Substitutions in an antibody Fv against a cyanobacterial ABM domain protein

The target was an ABM domain-containing protein from Cyanobacteriota: MVLISVTRLHLRAPRYLPAFLWHNIMSVWQILNTPGFLSGKLFRDEHGAFWTLTAWKDELAMRNYRNSGSHRQAMRYLPHWCDEVAVVHWQQLDSNLPDTNKAHYCMVAEGHFTKVLHPSVAHQRREIPSPTSPKAIALHPLKKS

The starting Fv, with its heavy (H:) and light (L:) chains each numbered sequentially, was: VH: QVQLQESGPGLVKPSETLSLTCTVSGFSVSDYSLHWVRQAPGKGLEWLGVIQPSRATLYNTPFTSRLTISVDTSKNQFSLKLSSVTAADTAVYYCARLRMFEDSHWGQGTLVTVSS VL: EIVLTQSPDFQSVTPKEKVTITCRASQSVGDGLHWYQQKPDQSPKLLIKHVVVRMSGIPSRFSGSGSGTDFTLTINSLEAEDAATYYCQQRENPLWTFGQGTKLEIK

Computed backbone of the complex, before any changes:
């Protein structure tokens, strides 16, 4: 079974964008070199939220990435930078990434809303607007494992 | 340990409102999508609807005008109200925590008979 | 709405025989098809998730196959305890649906 992970992040103010983008670049570099990473998709929706969709050979591969390196460091800052954080994962038979409708449906149905220090009203209500079909950046591993 | 249990009147008169409560333990009603499913005697399973953590609801098409699903977080319960019932609404009613990808936890079911 | 049609509606089966139950979806459900077993006076029990994945504690004589619109539940070497009604369910569309059910009885 392949593990799919979907993350949605919304920054609470534009002043956090430079630091967020720097850590995002470092986390992308890390993921491209992580054993068990299969593919990914990044996009920003019309509400300014950042969506990350990733496919992993198994749950262990995803957890090893999440809990190490640049990504682990970035996770310390998310409660301070973001007013909305939601995550969902699931297993499926193929490695196809979800489209935006499925990503949104899975998030609203089964998403975990991470505690943040300054939650928006939407985050307190566990509301996520449906993203329109934005252009996405595709991610592929740099090394075959 | 995850548990769900239905409660409510076993007999409801035609045209009245069927009202059931599901009491849960082992998890918070605030954190999961929660479902109602029914089964008429000798018939198949029929999905009625869901309430999501955001309190958004989705109802099966035939029930959109009659069905209300709600949550009481202080009692860790969720409920079903079905208005304007007829004999066709006689069924065993199940509450369930059904995750899309992983697990399935059902109550024991409660028979509700609609009769004069 | 996605309609799931099972075949057969009813089957009387001799123990140790192979049983095949089919489920056809009115449109593709990908791998979002699941199988339930319901014994009399009991709640439904999830047997197989995602077409092929047996739930913990489910005997290996149960297996699933198929994709898209056509799915099959197979019971190799039926046992008396397998007498029950079997339902397919799709979870791909947010408005969930069940098949009409297949009742298995022992001869």
């Amino acid at each position: 079974m392949v593990l799919i992970s979907v993350t949605r992040l919304h920054l609470r103010a534009p002043r956090y964008l430079p630091a967020f983008l720097w850590h995002n670049i470092m986390s992308v570099w890390q993921i491209l070199n992580t054993p068990g990473f299969l593919s990914g998709k990044l996009f920003r929706d019309e509400h300014g939220a950042f969506w990350t969709l990733t496919a992993w050979k198994d749950e262990l591969a995803m957890r090893n990435y999440r809990n190490s390196g640049s990504h682990r460091q970035a996770m310390r800052y998310l409660p301070h930078w973001c007013d909305e954080v939601a995550v969902v994962h699931w297993q499926q038979l193929d490695s196809n990434l979800p489209d935006t409708n499925k990503a949104h449906y899975c998030m609203v149905a089964e998403g975990h809303f991470t505690k943040v220090l300054h939650p928006s009203v939407a985050h307190q209500r566990r509301e996520i607007p449906s993203p329109t079909s934005p252009k996405a950046i595709a991610l592929h591993p740099l090394k075959k494992s | 340990q995850v548990q769900l249990q239905e409660s409510g009147p076993g007999l409801v008169k035609p045209s009245e409102t069927l009202s059931l409560t599901c009491t849960v333990s082992g998890f918070s009603v605030s954190d999961y999508s929660l479902h109602w499913v029914r089964q008429a005697p000798g018939k198949g399973l029929e999905w009625l609807g869901v309430i999501q953590p955001s309190r958004a609801t989705l109802y099966n098409t035939p029930f959109t005008s009659r069905l209300t699903i709600s949550v009481d977080t202080s009692k860790n319960q969720f409920s079903l109200k079905l208005s304007s019932v007829t004999a066709a609404d006689t069924a065993v009613y199940y509450c369930a925590r059904l995750r899309m990808f992983e697990d399935s936890h059902w109550g024991q079911g409660t028979l509700v008979t609609v009769s004069s | 709405e996605i309609v799931l049609t099972q075949s057969p509606d009813f089957q009387s089966v001799t123990p140790k025989e192979k049983v095949t139950i089919t489920c056809r979806a009115s449109q593709s459900v990908g791998d979002g098809l699941h199988w339930y077993q319901q014994k009399p006076d009991q709640s439904p029990k999830l047997l197989i998730k995602h077409v092929v994945v047996r739930m913990s504690g489910i005997p290996s004589r149960f297996s699933g196959s198929g994709s898209g619109t056509d799915f099959t539940l197979t019971i190799n070497s039926l046992e008396a305890e397998d007498a029950a009604t079997y339902y397919c369910q799709q979870r791909e569309n947010p408005l969930w649906t069940f098949g009409q059910g297949t009742k298995l009885e022992i001869k």

Every effect described here rests on a prediction model's rating of the interface, so structures and outcomes alike were computed, not measured.

The first step was L:V52I, at a CDR-L2 valine that lay against the target's Leu93 (target residues carry no prefix). The ranking hardly moved, and the starting sequence remained the working design. Isoleucine met the same leucine, so its extra carbon apparently added little. Elsewhere, H:Ser54 lost its contact with Arg126.

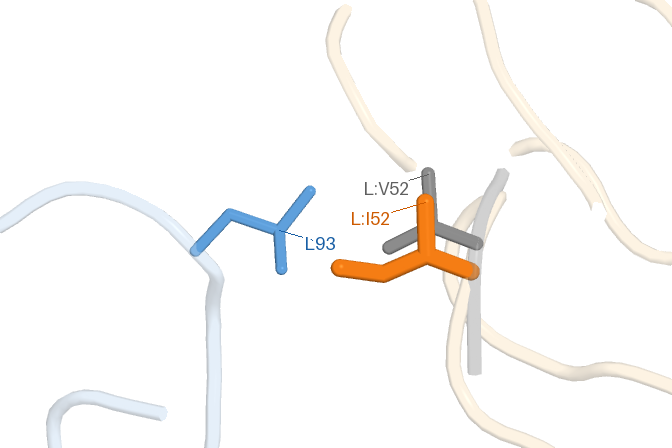
L:V52I beside Leu93, with the old side chain in gray, the new one in orange and the target in blue. Throughout, dashed lines are the polar contacts of just the one model drawn; only those that persist from model to model count as bonds in the text.

H:S54Q lengthened the CDR-H2 serine that rested on Arg126. This was predicted to weaken binding and was dropped. Glutamine still reached Arg126, but H:Met100 came away from Cys106 and L:His50 from Met1, which suggested that accommodating the longer side chain disturbed the fit some distance away.

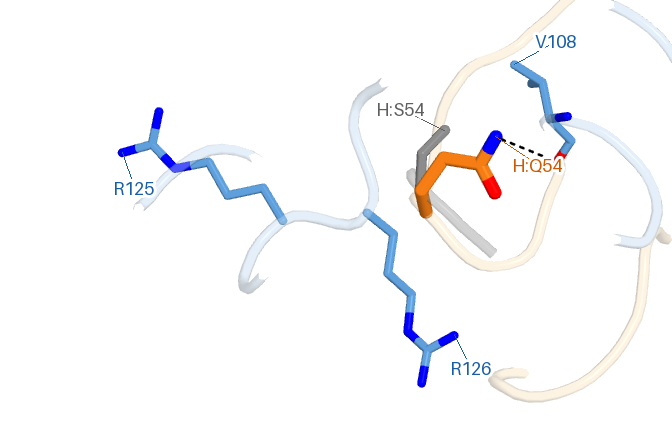
H:S54Q with the target's Val108, Arg125 and Arg126.

H:M100L/L:D31F changed both chains. In CDR-H3, H:Met100 had packed against the helical residues Tyr105, Cys106 and Glu110, with a hydrogen bond from its backbone to Glu110. In CDR-L1, L:Asp31 had touched Leu93 and hydrogen-bonded to that residue's backbone. The pair ranked higher and became the working design. H:Leu100 preserved the methionine's contacts, while L:Phe31 gave up the hydrogen bond but stayed against Leu93, and L:His50 left Met1. A phenyl ring may suit that nonpolar neighbor better than a carboxylate, and leucine has less flexibility to lose than methionine, but neither substitution was tested alone.

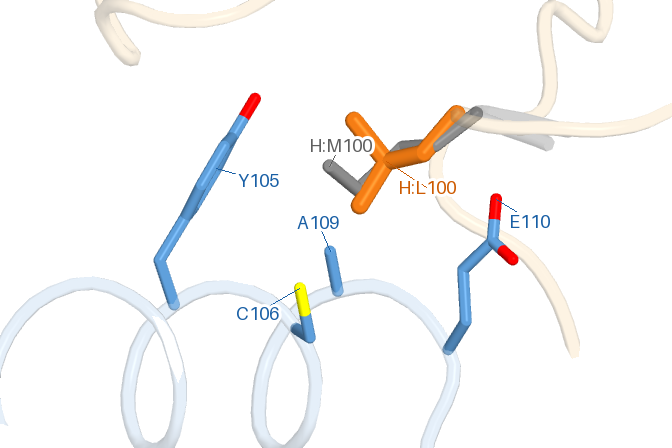
H:M100L among the target's Tyr105, Cys106, Ala109 and Glu110.

H:L100Y then put an aromatic ring where the leucine met Tyr105, Cys106 and Glu110. The variant was predicted to bind worse, so leucine stayed. Tyrosine kept those partners and the backbone hydrogen bond, though H:Ser54 lost a contact with Glu127. The ring may have been too bulky against the helix, but the local contacts did not show why it cost anything.

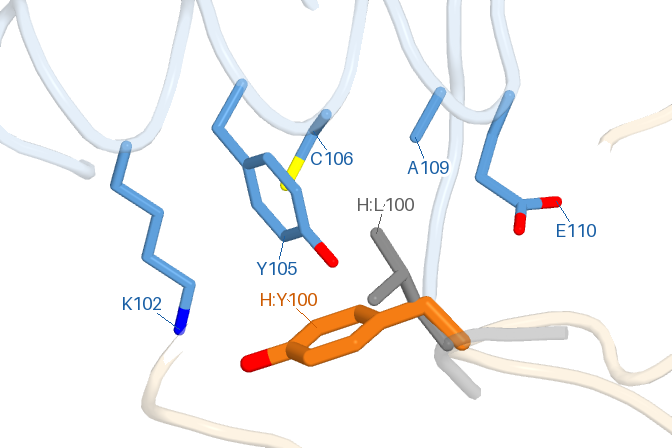
H:L100Y with the target's Lys102, Tyr105, Cys106, Ala109 and Glu110.

H:S33A/L:E92Q altered the CDR-H1 serine that hydrogen-bonded to the backbone of Ala109 and the CDR-L3 glutamate that formed a salt bridge with Lys102. It ranked far lower and was discarded. Alanine, lacking the hydroxyl, made no consistent contact, and glutamine offered Lys102 only a neutral hydrogen bond. Either loss, or both together, could have caused the drop.

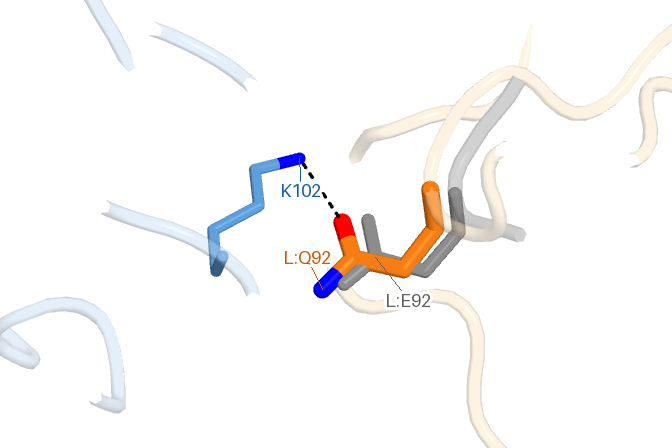
L:E92Q next to the target's Lys102.

In CDR-L3, L:P94A replaced a proline that leaned on Tyr105. Predicted binding weakened, and the proline was retained. Alanine still touched Tyr105, so no missing partner explained the result. Proline restrains the backbone and often stacks well on aromatic rings, and either property may have mattered.

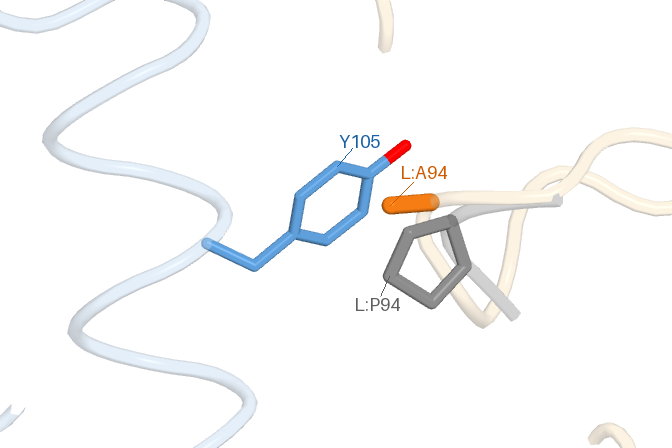
L:P94A next to the target's Tyr105.

H:L100F/H:F101L exchanged neighboring CDR-H3 side chains, the leucine on Tyr105, Cys106 and Glu110 and the phenylalanine on Trp90 and Cys106. The swap ranked lower and was not kept. H:Phe100 made the same contacts as the leucine, whereas H:Leu101 left Cys106 and lay along His89, Trp90 and Gln91. Since the composition was unchanged, the placement of the ring seemed to matter, although the two positions could not be judged separately.

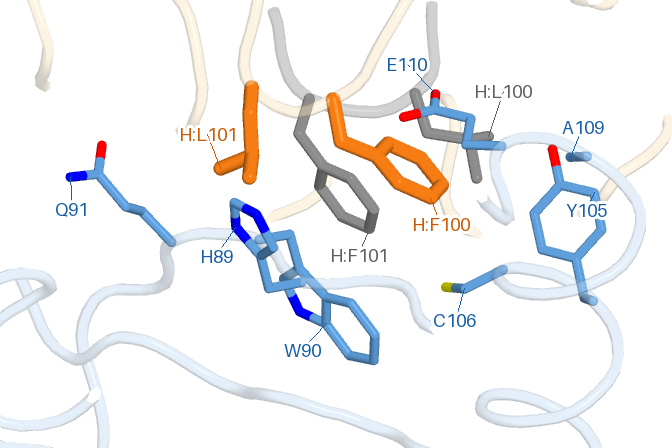
H:L100F/H:F101L with target residues including His89, Trp90, Tyr105, Cys106 and Glu110.

H:F101I changed only the phenylalanine that spanned Trp90 and Cys106. This variant was predicted to bind far worse and was set aside. Isoleucine merely grazed His89 and Trp90, H:Leu100 lost Tyr105 and Cys106, and H:Ser54 lost Glu127. New hydrogen bonds from L:Lys49 and L:His50 to Gln91 did not compensate. The flat ring, bridging a strand and a helix, probably seated the Fv in a way that a shorter, branched side chain could not.

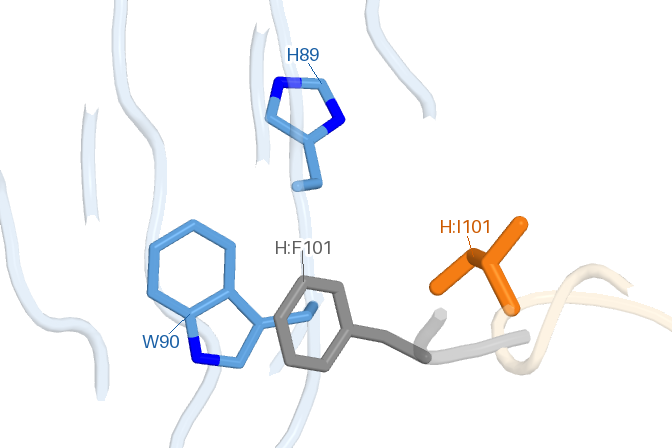
H:F101I near the target's His89 and Trp90, with the old binder laid onto the new pose.

L:P94M tried a long, flexible side chain in place of the proline on Tyr105. It ranked below the working design, which stood unchanged. Methionine packed against Tyr105, and the backbones of L:Arg91 and L:Asn93 even gained hydrogen bonds to that tyrosine. With both a smaller and a larger replacement falling short, proline's constrained shape looked like the useful feature.

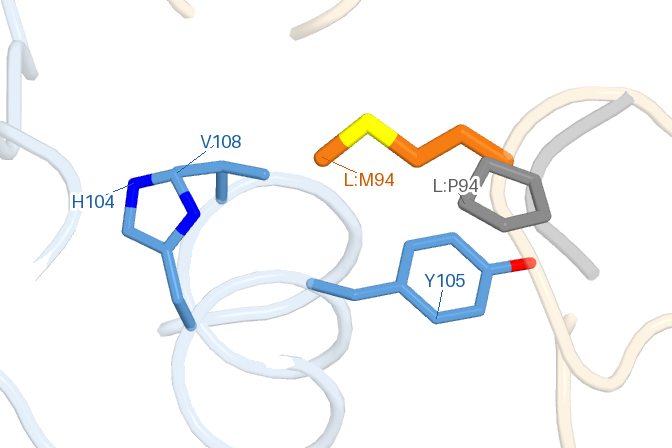
L:P94M with the target's His104, Tyr105 and Val108.

L:R91L removed the charge of a CDR-L3 arginine that only brushed Tyr105. The substitution was predicted to strengthen binding and was carried forward. The backbone of L:Leu91 hydrogen-bonded to Tyr105, and H:Phe101 now also reached Glu110. Because the bond came from the main chain, leucine presumably acted indirectly, perhaps by letting the neighboring loops settle closer to the helix.

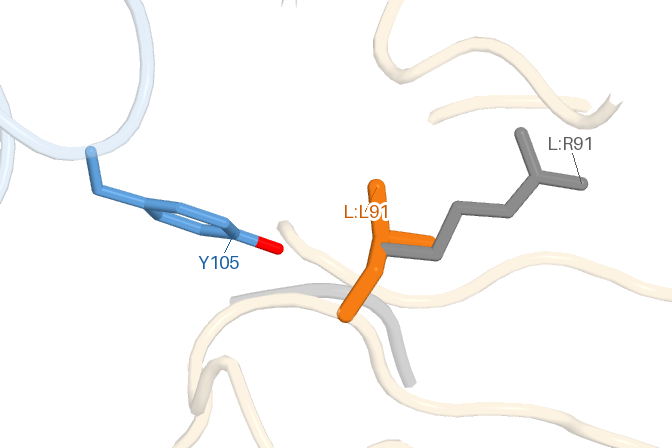
L:R91L beside the target's Tyr105.

H:R99Y/H:F101I replaced the CDR-H3 arginine that lay against Glu110 and formed a salt bridge with it, along with the phenylalanine on Trp90, Cys106 and Glu110. The combination ranked far lower and was abandoned. The Fv could not be placed reliably on the target, so there were no new contacts to interpret. H:F101I had already been very costly alone, leaving the tyrosine's share unknown.

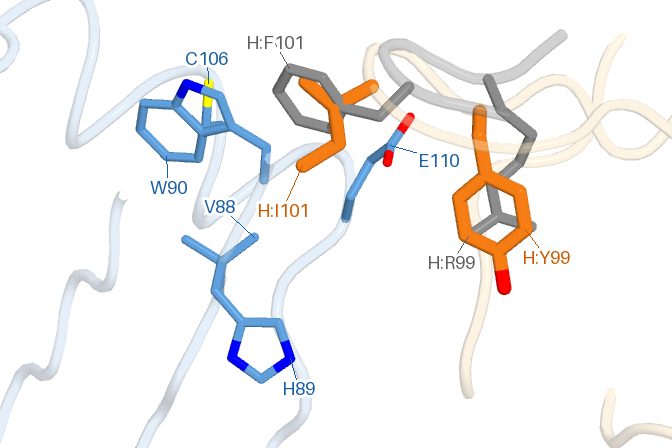
H:R99Y/H:F101I with the target's Val88, His89, Trp90, Cys106 and Glu110.

H:L100Y came up again, now with L:Leu91 present and H:Leu100 touching Ala109 as well as Tyr105, Cys106 and Glu110. It was predicted to weaken binding greatly, and leucine again stayed. Tyrosine held the backbone hydrogen bond and most of the packing but missed Ala109, while L:Leu91 lost its bond to Tyr105. The larger penalty may have reflected a closer fit with less room for a ring.

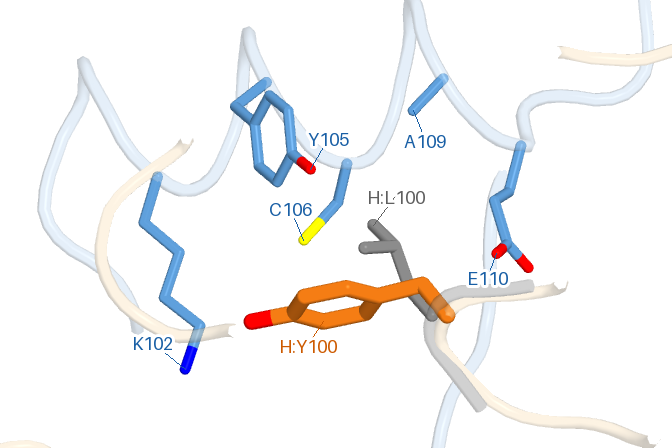
H:L100Y amid the target's Lys102, Tyr105, Cys106, Ala109 and Glu110.

H:R99I/L:L91F changed the arginine paired with Glu110 and the leucine whose backbone bonded to Tyr105. This design was predicted to bind much worse and went no further. Isoleucine touched Glu110 but could form no salt bridge, phenylalanine made only glancing contact with Tyr105, and H:Leu100 drew away from Cys106 and Ala109. The lost charge pair was a plausible cause, but so was crowding by L:Phe91.

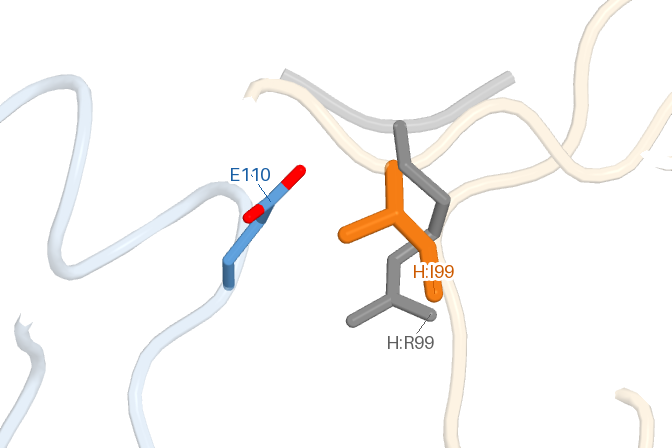
H:R99I beside the target's Glu110.

H:S54H replaced a serine that by now only skimmed Arg125, Arg126 and Glu127. The variant ranked lower, so serine was kept. Histidine packed against Val108 and Arg126, yet fuller contact brought no benefit. Taken with the glutamine result, this suggested a preference for a small residue beside that target loop.

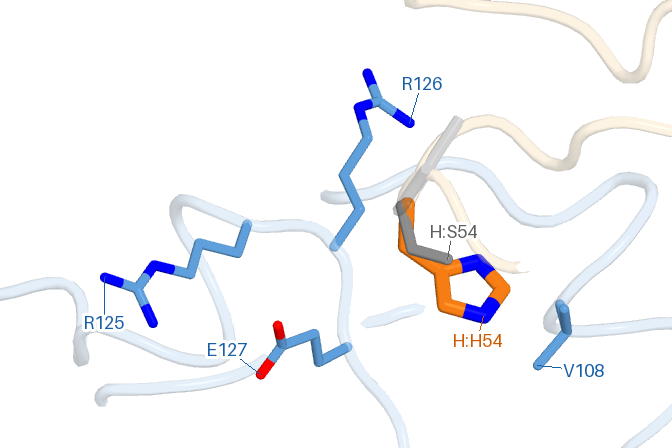
H:S54H with the target's Val108, Arg125, Arg126 and Glu127.

H:P53D/H:F101Y altered a CDR-H2 proline in light contact with Val108, Arg125 and Arg126, and added a hydroxyl to the ring on Trp90, Cys106 and Glu110. It ranked far below the working design and was rejected. No dependable binding arrangement emerged. Losing proline might have loosened the loop, or the hydroxyl might have been hard to bury, but neither idea could be checked.

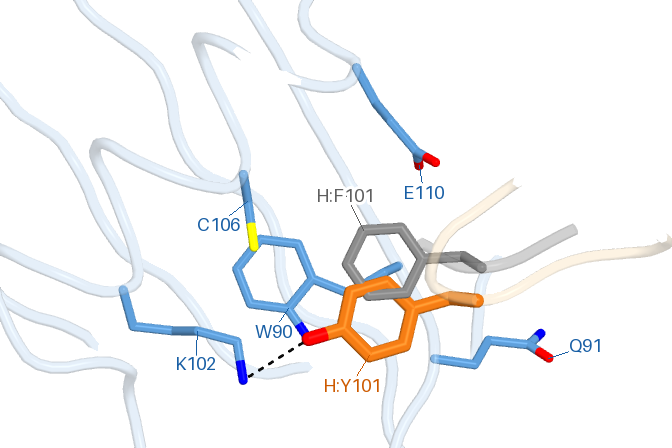
H:F101Y among the target's Trp90, Gln91, Lys102, Cys106 and Glu110.

H:Q52Y put a ring in place of the CDR-H2 glutamine that rested against Val108. It was predicted to bind better and became the working design. Tyrosine covered both Val108 and Ala109, and L:Glu92 added packing to its salt bridge with Lys102. A broad aromatic face probably matched these small nonpolar helix residues better than a flexible amide had.

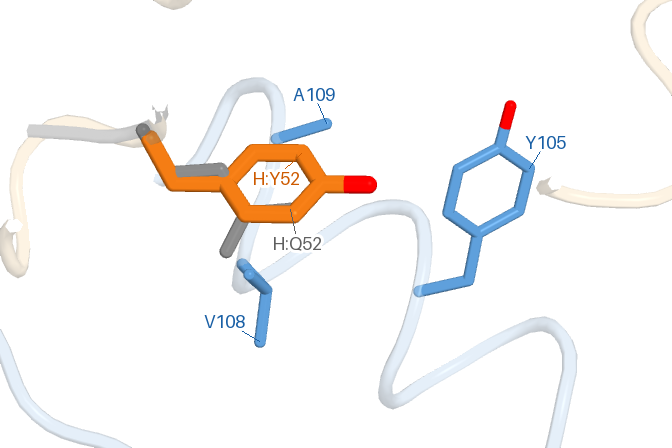
H:Q52Y with the target's Tyr105, Val108 and Ala109.

L:E92D shortened the glutamate that lay along Lys102 and paired with its charge. Predicted binding was essentially unchanged, and glutamate remained. Aspartate lost the packing but kept the salt bridge, implying that charge mattered more here than length.

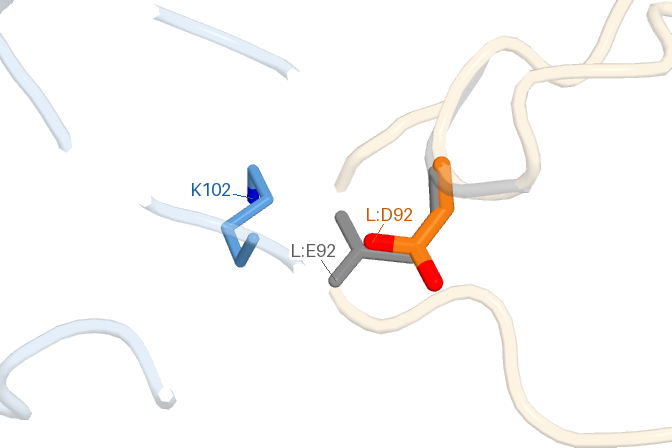
L:E92D beside the target's Lys102.

The best design overall carried H:Q52Y/H:M100L/L:D31F/L:R91L, ranked far higher than the start and had a confidently predicted interface: VH: QVQLQESGPGLVKPSETLSLTCTVSGFSVSDYSLHWVRQAPGKGLEWLGVIYPSRATLYNTPFTSRLTISVDTSKNQFSLKLSSVTAADTAVYYCARLRLFEDSHWGQGTLVTVSS VL: EIVLTQSPDFQSVTPKEKVTITCRASQSVGFGLHWYQQKPDQSPKLLIKHVVVRMSGIPSRFSGSGSGTDFTLTINSLEAEDAATYYCQQLENPLWTFGQGTKLEIK

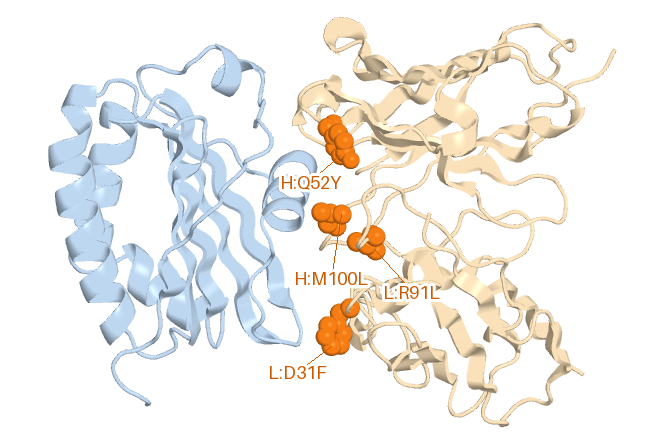
The whole final complex, with the target in pale blue, the binder in pale orange and the side chains that differ from the start as orange spheres.

The predictions favored a binder centered on the target's helical stretch from Lys102 to Glu110. At its core, a leucine at H:100 lay on the helix and a phenylalanine at H:101 reached across to Trp90. Around them, the preferred residues were an aromatic tyrosine at H:52 over Val108 and Ala109, proline at L:94 against Tyr105, and leucine rather than arginine at L:91. Phenylalanine at L:31, on Leu93 and Asp94, was supported only jointly with H:Leu100.

The favored designs also matched the target's charges, with H:Arg99 on Glu110 and either acidic residue at L:92 on Lys102, and kept the hydrogen bond from H:Ser33 to Ala109. These interactions were removed only in double substitutions, all heavily penalized, so their individual worth stayed uncertain. The salt bridge from H:Asp31 to Arg126 and the hydrogen bond from L:Trp96 to Tyr105 were present in the first and best designs but never tested. The predictions argued against aromatic bulk at H:100, an aliphatic residue at H:101, larger side chains at H:54 and replacing L:Pro94, even where a replacement made additional contacts.